# A nanobody at the strands and loops of a minor capsid protein

An aspartate in an acidic loop of the target, a minor capsid protein, meets an arginine, a serine and a tyrosine of the starting nanobody all at once. From there the site runs across several strands to the neighbouring loops.

Target sequence: MSILADLQVALESLDVPIETGVFSDTAPSKYMVIVPMSDRFDLHSDNLPCIDVQEARISIYSKGSYTALKNQVVQLLLASSFTITARSYIGFEDDTGYYHYNVDVAKHYEIGGN

Starting nanobody: QVQLQESGGGLEQAGDSLRLSCAASGLDIRYYDMGWFRQAPGKEREFVAYITEGIGNTYYTNSVKGRFTISRDNAKNTVYLQMNSLKPEDTAVYYCARGLPGFRMTSPKAASYWGQGTQVTVSS

Predicted complex (target, then binder):
């Protein structure tokens, strides 16, 4: 059970590259990177965890306006079981020409069996 | 204006240890992969180590595995390279760089905002 895999599925309809790999002769006008963040346990009983809270970041990179893509990402996440924990404009990256915006999310996963 | 400033280079003997620092300004290292490359005289710049944003996975070129450790201190906006069991083959100018998001930082093509470099010299 993985927040990274669930995010990939949730965002696939956007038709925007995720984790683009190697630069080609033509860089994409926009893309996203899914970044693993911390995981933590919650709702403990007798010092044993009941919930695995997984955190990830969706980093949005856009050569033009990022606002439409950011809004679409947020709407898809709100329509799913994700909790949005932060939304932040990070800046303009003058070496590559991308605007950089982050959406931080968490999702709760039940631990163990039956 | 982004600046990466390396420090801590010097002249060492084989078997010694040395710690390099890379202080960043104009760039918040929390949001990026960060890494070290090195360039010996007459050679191309080669990957040494990098650490990912977020969870902080670490990757090393084969010749330094088990001897070098990359780390970061986000509160100080600084990246470190601890170099143990130094060898004459480690002699190079060491450069800090920011990784291009979404790419493995194992090639100079996948990195930018290079610092000025710090010289490490290891004598036998």
């Amino acid at each position: 059970m993985s927040i990274l895999a669930d995010l990939q599925v949730a965002l696939e309809s956007l038709d925007v590259p995720i984790e683009t790999g190697v630069f080609s002769d033509t860089a994409p006008s926009k893309y996203m990177v899914i970044v693993p963040m911390s995981d933590r346990f919650d709702l403990h009983s007798d010092n044993l965890p009941c919930i695995d809270v997984q955190e990830a970041r969706i980093s949005i990179y856009s050569k033009g306006s990022y606002t439409a893509l950011k809004n679409q990402v947020v709407q898809l996440l709100l329509a799913s079981s994700f909790t949005i924990t932060a939304r932040s404009y990070i800046g303009f990256e003058d070496d590559t020409g991308y605007y950089h915006y982050n959406v931080d999310v968490a999702k709760h996963y039940e631990i163990g069996g039956n | 204006q982004v600046q990466l400033q390396e420090s801590g280079g010097g002249l060492e003997q084989a078997g010694d240890s040395l710690r390099l620092s890379c202080a960043a300004s104009g760039l918040d290292i929390r949001y990026y992969d960060m890494g070290w490359f090195r360039q010996a005289p007459g050679k191309e710049r080669e990957f040494v180590a990098y650490i990912t944003e977020g969870i902080g996975n670490t990757y090393y070129t084969n010749s330094v595995k088990g001897r070098f450790t990359i780390s970061r201190d986000n509160a100080k906006n600084t990246v470190y390279l601890q170099m143990n069991s130094l060898k004459p083959e480690d002699t190079a100018v060491y450069y800090c760089a920011r990784g291009l998001p979404g790419f493995r930082m194992t090639s100079p093509k996948a990195a930018s905002y290079w610092g000025q470099g710090t010289q490490v010299t290891v004598s036998s």

All structures and effects on binding here are computational predictions, not measurements. Residues are numbered sequentially along each chain, without an antibody scheme.

That aspartate is the target's D95, and its partners are R98, S112 and Y113 in the binder's CDR3. CDR1 lies against target R57, I90, E93 and H100, while CDR2 reaches V35, P36 and R57. Each step makes one change to the parent sequence, the best design so far.

## The acidic patch and the strands beside it

The first step changes Y to F at position 32 in CDR1, where the tyrosine both packs against and hydrogen bonds to target E93 and H100. The variant ranks worse. Phenylalanine keeps the packing but loses the hydrogen bonds, and binder S112 stops packing against D95. The hydroxyl probably earns its place between these polar side chains.

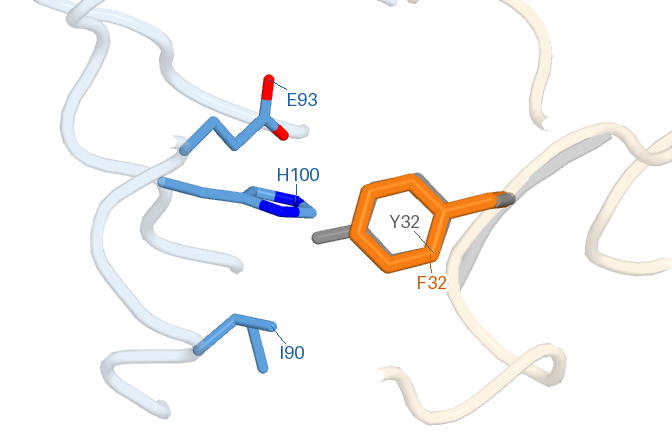
Y to F at position 32 beside target I90, E93 and H100, with the old side chain gray, the new one orange and the target's residues blue. The close-ups each come from a single predicted structure, whose polar contacts are dashed; the discussion ignores those that don't recur across predictions.

Next comes S to N at position 112, a CDR3 serine that rests against target D95 and hydrogen bonds to it. Predicted binding is far weaker. Asparagine preserves those contacts, but binder R98 loses its salt bridge to D95, Y113 its bond to the D94 backbone, and Y32 its packing against E93. The longer side chain seems to unsettle the surrounding network.

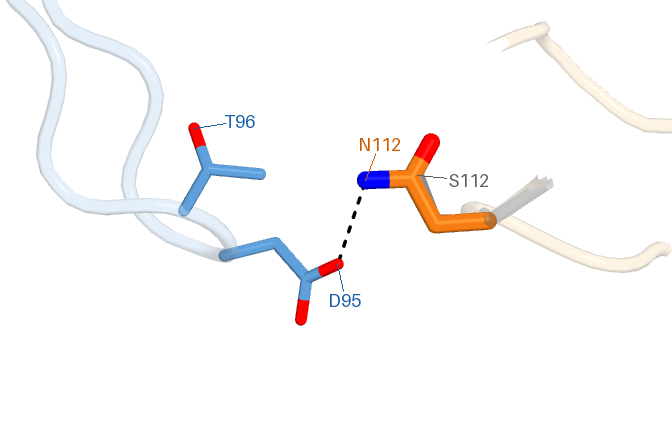
S to N at position 112, with target D95 and T96.

In CDR2, the change is G to I at position 54, where glycine only grazes target V35, P36 and M37. The modelled interface deteriorates sharply. Isoleucine reaches target M37 and R57, and binder K109 meets F23, but binder I55 loses its backbone hydrogen bond to P36 and S112 its packing against D95. A bulky, branched residue may fit here only by shifting the nanobody.

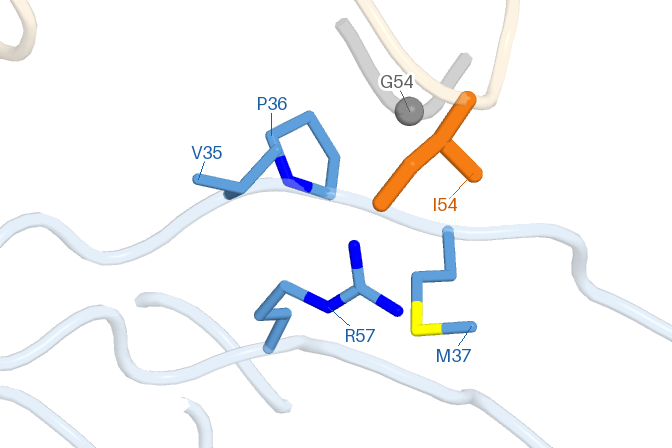
G to I at position 54, among target V35, P36, M37 and R57.

Back in CDR3, L to F at position 100 replaces a leucine in light contact with target D95 and T96. This ranks far worse. The ring settles against target F23 and T96, while binder Y32 loses its hold on target H100 and S112 no longer packs against D95. The new packing apparently costs more useful contacts nearby.

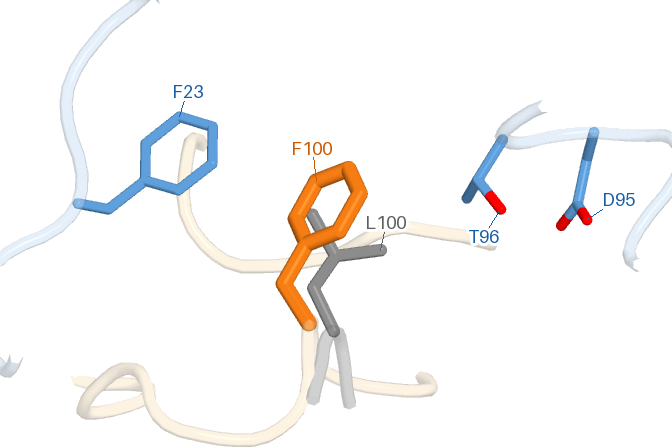
L to F at position 100, near target F23, D95 and T96.

The following step is G to D at position 54, again at the binder glycine that skims target V35, P36 and M37. It is predicted to diminish binding greatly. The variant has no reliable placement, so the reason is conjecture: a carboxylate could be costly to bury beside these nonpolar residues.

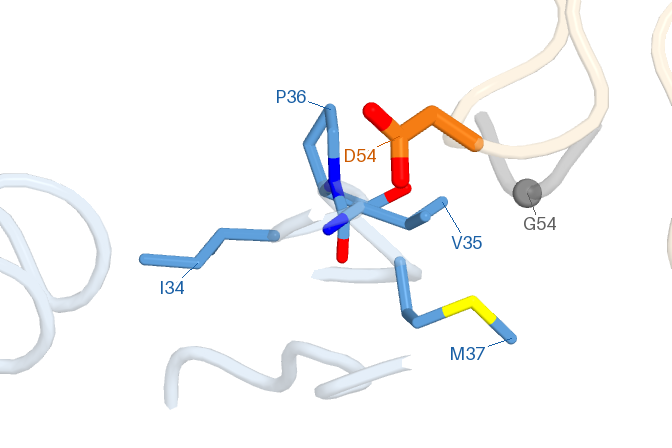
G to D at position 54, laid onto the parent's pose beside target I34, V35, P36 and M37.

Y to N at position 113 replaces a binder tyrosine that packs against target D95 and hydrogen bonds to D94 and D95, backbones included. The design ranks far below the parent sequence. Its pose is too uncertain to read, but asparagine is plausibly too short to span the same stretch of loop.

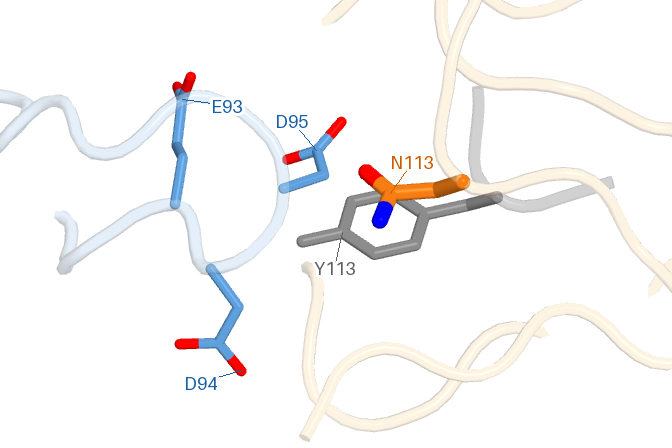
Y to N at position 113, with target E93, D94 and D95.

## The middle of CDR3 and the CDR2 edge

With G to E at position 102, the change falls on a CDR3 glycine that brushes target E19, T20, G21 and V33. Predicted binding becomes much weaker. No dependable pose emerges, though repulsion between the new glutamate and target E19 is a reasonable suspicion.

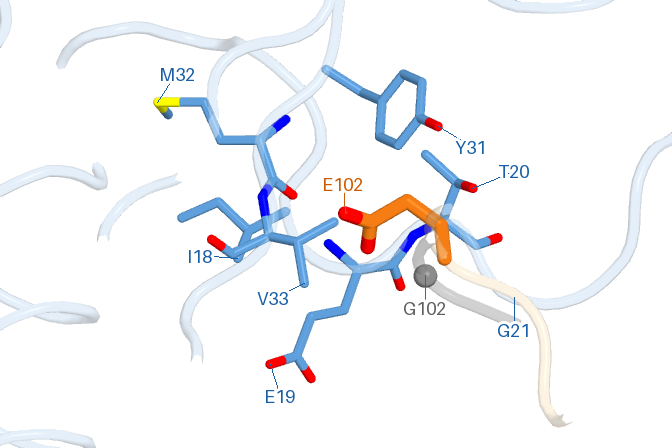
G to E at position 102, superposed on the parent's pose near target E19, T20, G21, Y31 and V33.

The next step makes I to F at position 55. This CDR2 isoleucine lies against target P36, and their backbones share a hydrogen bond. The variant ranks far worse and cannot be placed with confidence. A rigid ring may be too large for such a close approach of the main chains.

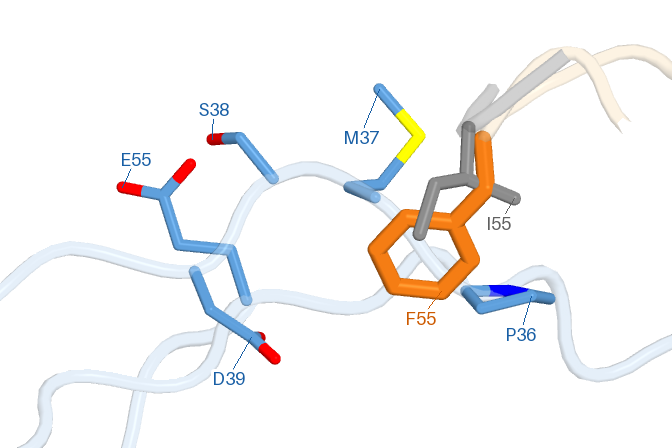
I to F at position 55, laid onto the parent's pose by target P36, M37, S38 and D39.

Then comes G to W at position 102, replacing the binder glycine and its faint contacts with target E19, T20, G21 and V33. The modelled interface improves, and this becomes the parent sequence. Tryptophan packs against target P17, I18, E19, S24, A27, P28 and Y31. Its neighbours adjust: binder P101 trades a backbone hydrogen bond to target Y31 for packing, and F103 leaves target V22 and F23 and gains T26. The broad indole probably fills a hollow that glycine leaves empty.

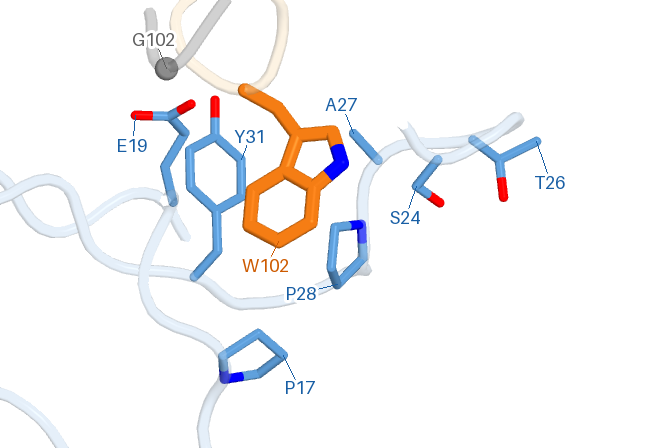
G to W at position 102, among target P17, E19, S24, T26, A27, P28 and Y31.

## The aromatic contacts and the aspartate loop

With W102 in place, Y to L at position 32 replaces the CDR1 tyrosine that packs and hydrogen bonds with target E93 and H100. Binding is predicted to be far weaker. Leucine scarcely reaches E93, and binder Y113 loses a hydrogen bond to D94. Taken with the phenylalanine result, this suggests that both ring and hydroxyl contribute.

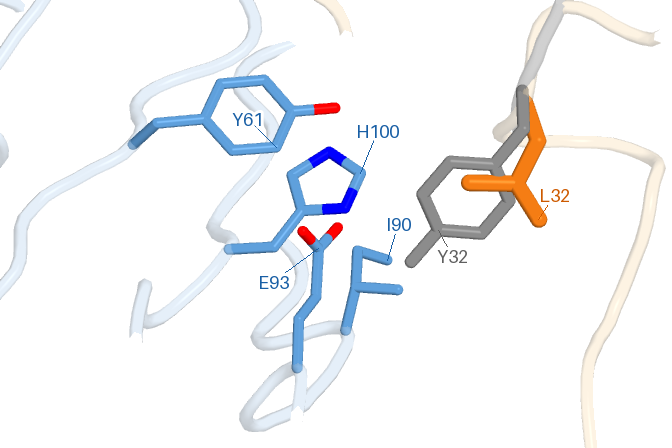
Y to L at position 32, with target Y61, I90, E93 and H100.

W to F at position 102 exchanges the binder's indole, which spans target P17 to E19, S24, A27, P28 and Y31, for a smaller ring. The modelled interface deteriorates severely, leaving no trustworthy pose. Aromatic character alone seems insufficient; the size of the indole, or its ring NH, may be what suits this site.

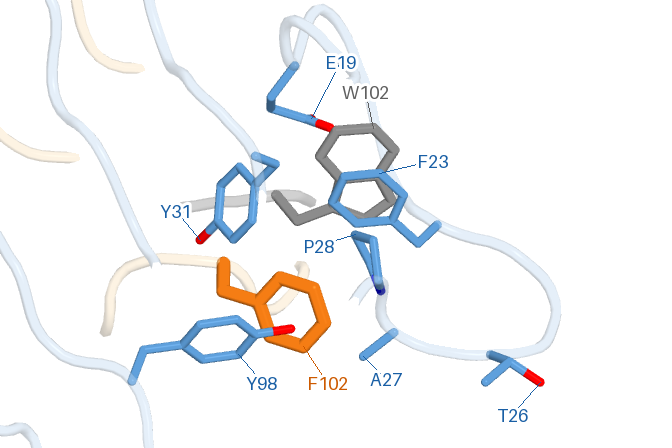
W to F at position 102, near target E19, F23, T26, A27, P28 and Y31.

At the acidic loop, S to E at position 112 alters the binder serine that touches and hydrogen bonds to target D95. This change is predicted to diminish binding sharply. The geometry is unresolved, but glutamate adds length, as asparagine does, and would bring negative charge close to D95.

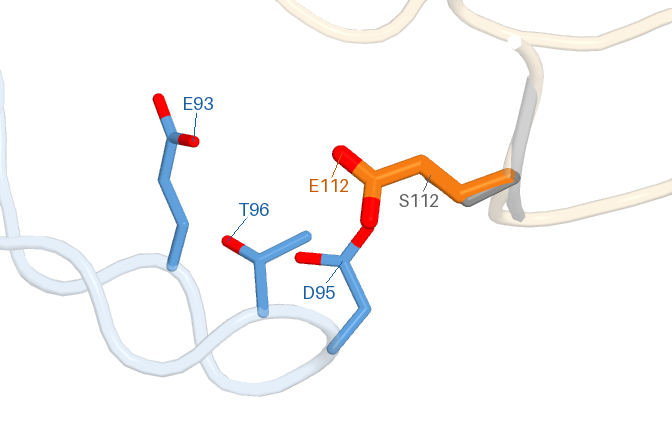
S to E at position 112, overlaid on the parent's pose with target E93, D95 and T96.

In the binder's CDR1, Y to W at position 31 enlarges a residue resting on target R57 and I90. The result ranks far worse. There is no credible pose to explain why, although the wider ring may simply not fit against the strands.

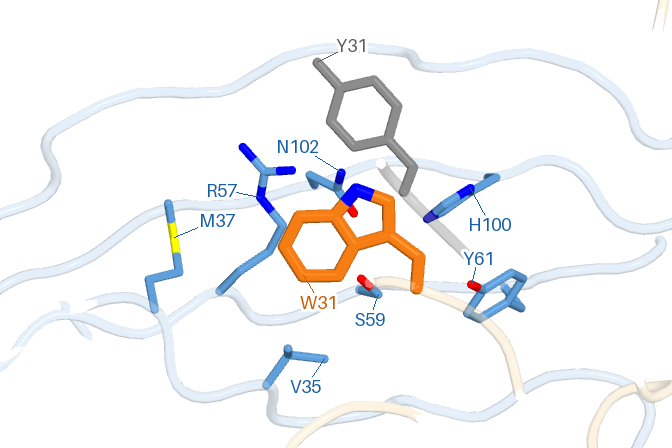
Y to W at binder position 31, facing target V35, M37, R57, S59 and Y61.

Y to T at position 113 revisits the binder tyrosine that bonds to target D94 and D95 and leans on the latter. Predicted binding is weaker. Threonine retains only a hydrogen bond to D95, while binder Y32 lets go of E93 and P101 of target Y31. New contacts form, from binder R98 to E93, L100 to target Y98 and K109 to the D25 backbone, but they apparently cannot replace the tyrosine's reach along the loop.

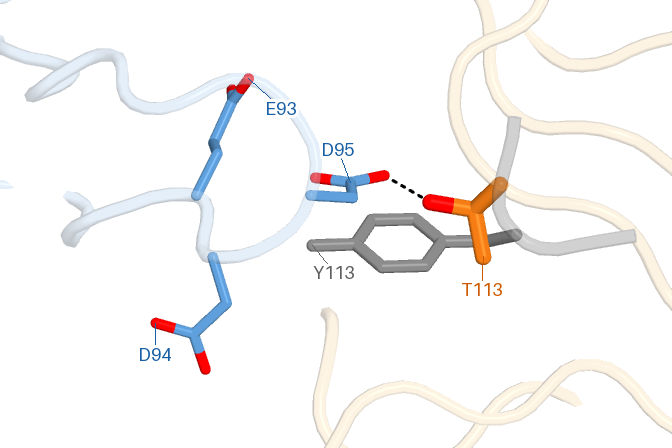
Y to T at position 113, beside target E93, D94 and D95.

R to N at position 98 replaces the binder arginine that forms salt bridges with target E93 and D95. The variant ranks much worse, and its position on the target is uncertain. A short, neutral amide presumably offers neither the reach nor the charge to link these carboxylates.

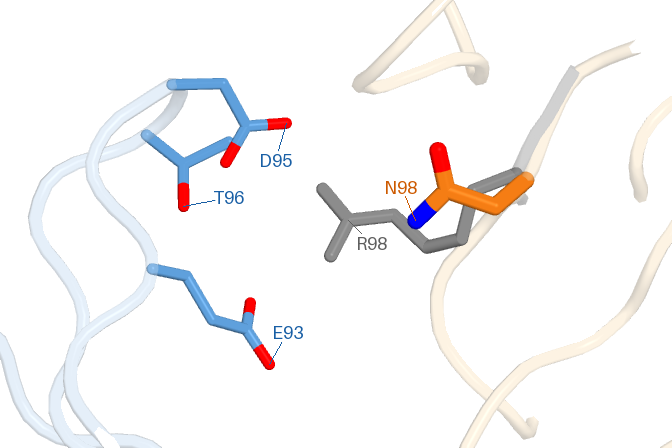
R to N at position 98, laid onto the parent's pose near target E93, D95 and T96.

## The flanks of the site

F to L at position 103 changes a CDR3 ring that now lies against target T26 and A27. The modelled interface deteriorates. Leucine makes only glancing contact with target S24 and D25, and binder W102 loses its packing against I18. The phenylalanine may both cover this loop and help seat the tryptophan.

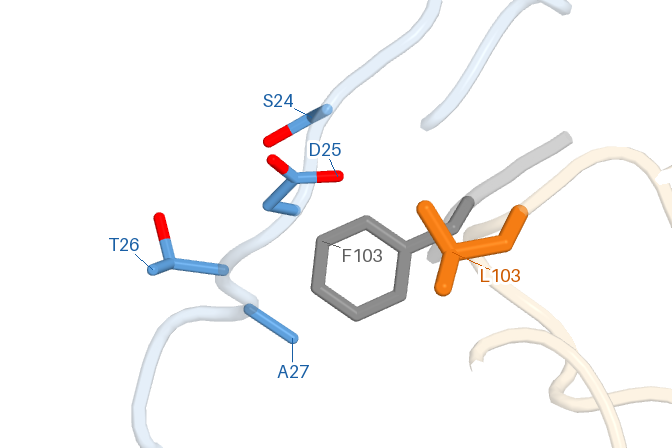
F to L at position 103, with target S24, D25, T26 and A27.

G to A at position 54 adds a methyl group to the CDR2 glycine at the fringe of target V35, P36 and M37. The change is predicted to boost binding and is kept. Alanine touches the same residues just as lightly, and binder I55 loses its backbone hydrogen bond to P36, so the contacts do not explain the gain. Perhaps a methyl steadies the loop without isoleucine's bulk or aspartate's charge. Since isoleucine breaks the same bond, that loss alone is unlikely to explain its poor ranking.

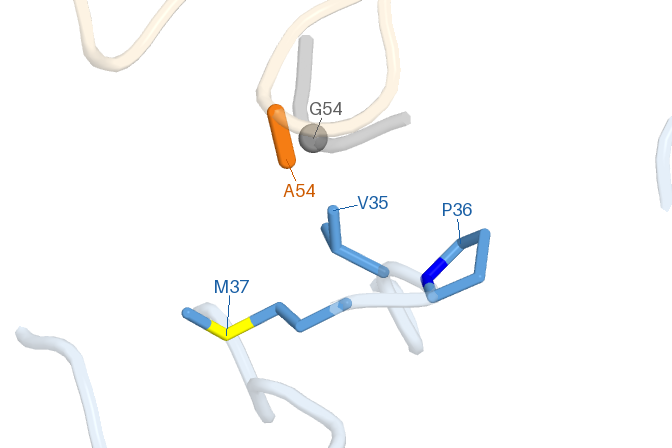
G to A at position 54, beside target V35, P36 and M37.

## The whole interface

The best design combines G to W at position 102 with G to A at position 54. It ranks better than the start, and its interface is modelled with confidence.

Final nanobody: QVQLQESGGGLEQAGDSLRLSCAASGLDIRYYDMGWFRQAPGKEREFVAYITEAIGNTYYTNSVKGRFTISRDNAKNTVYLQMNSLKPEDTAVYYCARGLPWFRMTSPKAASYWGQGTQVTVSS

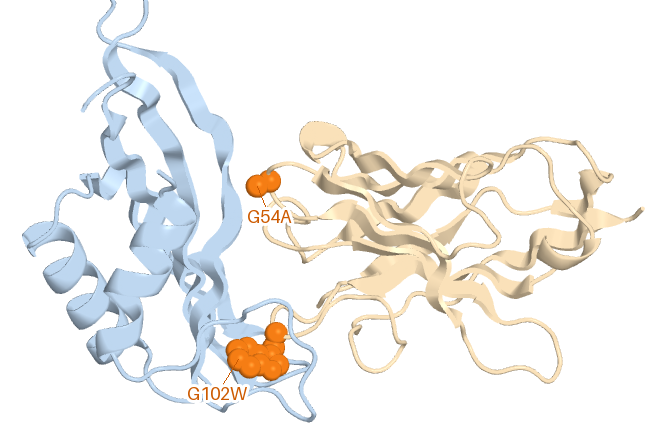
The final complex, with the target pale blue, the binder pale orange and the side chains that differ from the start as orange spheres.

In this model, binder W102 supplements its packing with hydrogen bonds to target S24, to the T26 backbone and, through its own backbone, to target Y31. Binder F103 covers target F23, T26 and A27, and R104 bonds to the backbone of G21.

The predictions favor a binder with tryptophan at 102, supported by phenylalanine at 103, against the target's loops from P17 to P28. Around the acidic patch, they favor a positively charged arginine at 98, tyrosines that can both pack and hydrogen bond at 32 and 113, and a small polar serine at 112. Over the strands, they prefer tyrosine at 31, alanine at 54 and isoleucine at 55; binder E53 keeps its salt bridge to target R57 but is never varied. They argue against acidic residues at 54, 102 and 112, larger side chains at 31, 55, 100 and 112, branched bulk at 54, and smaller replacements at 32, 98, 102, 103 and 113.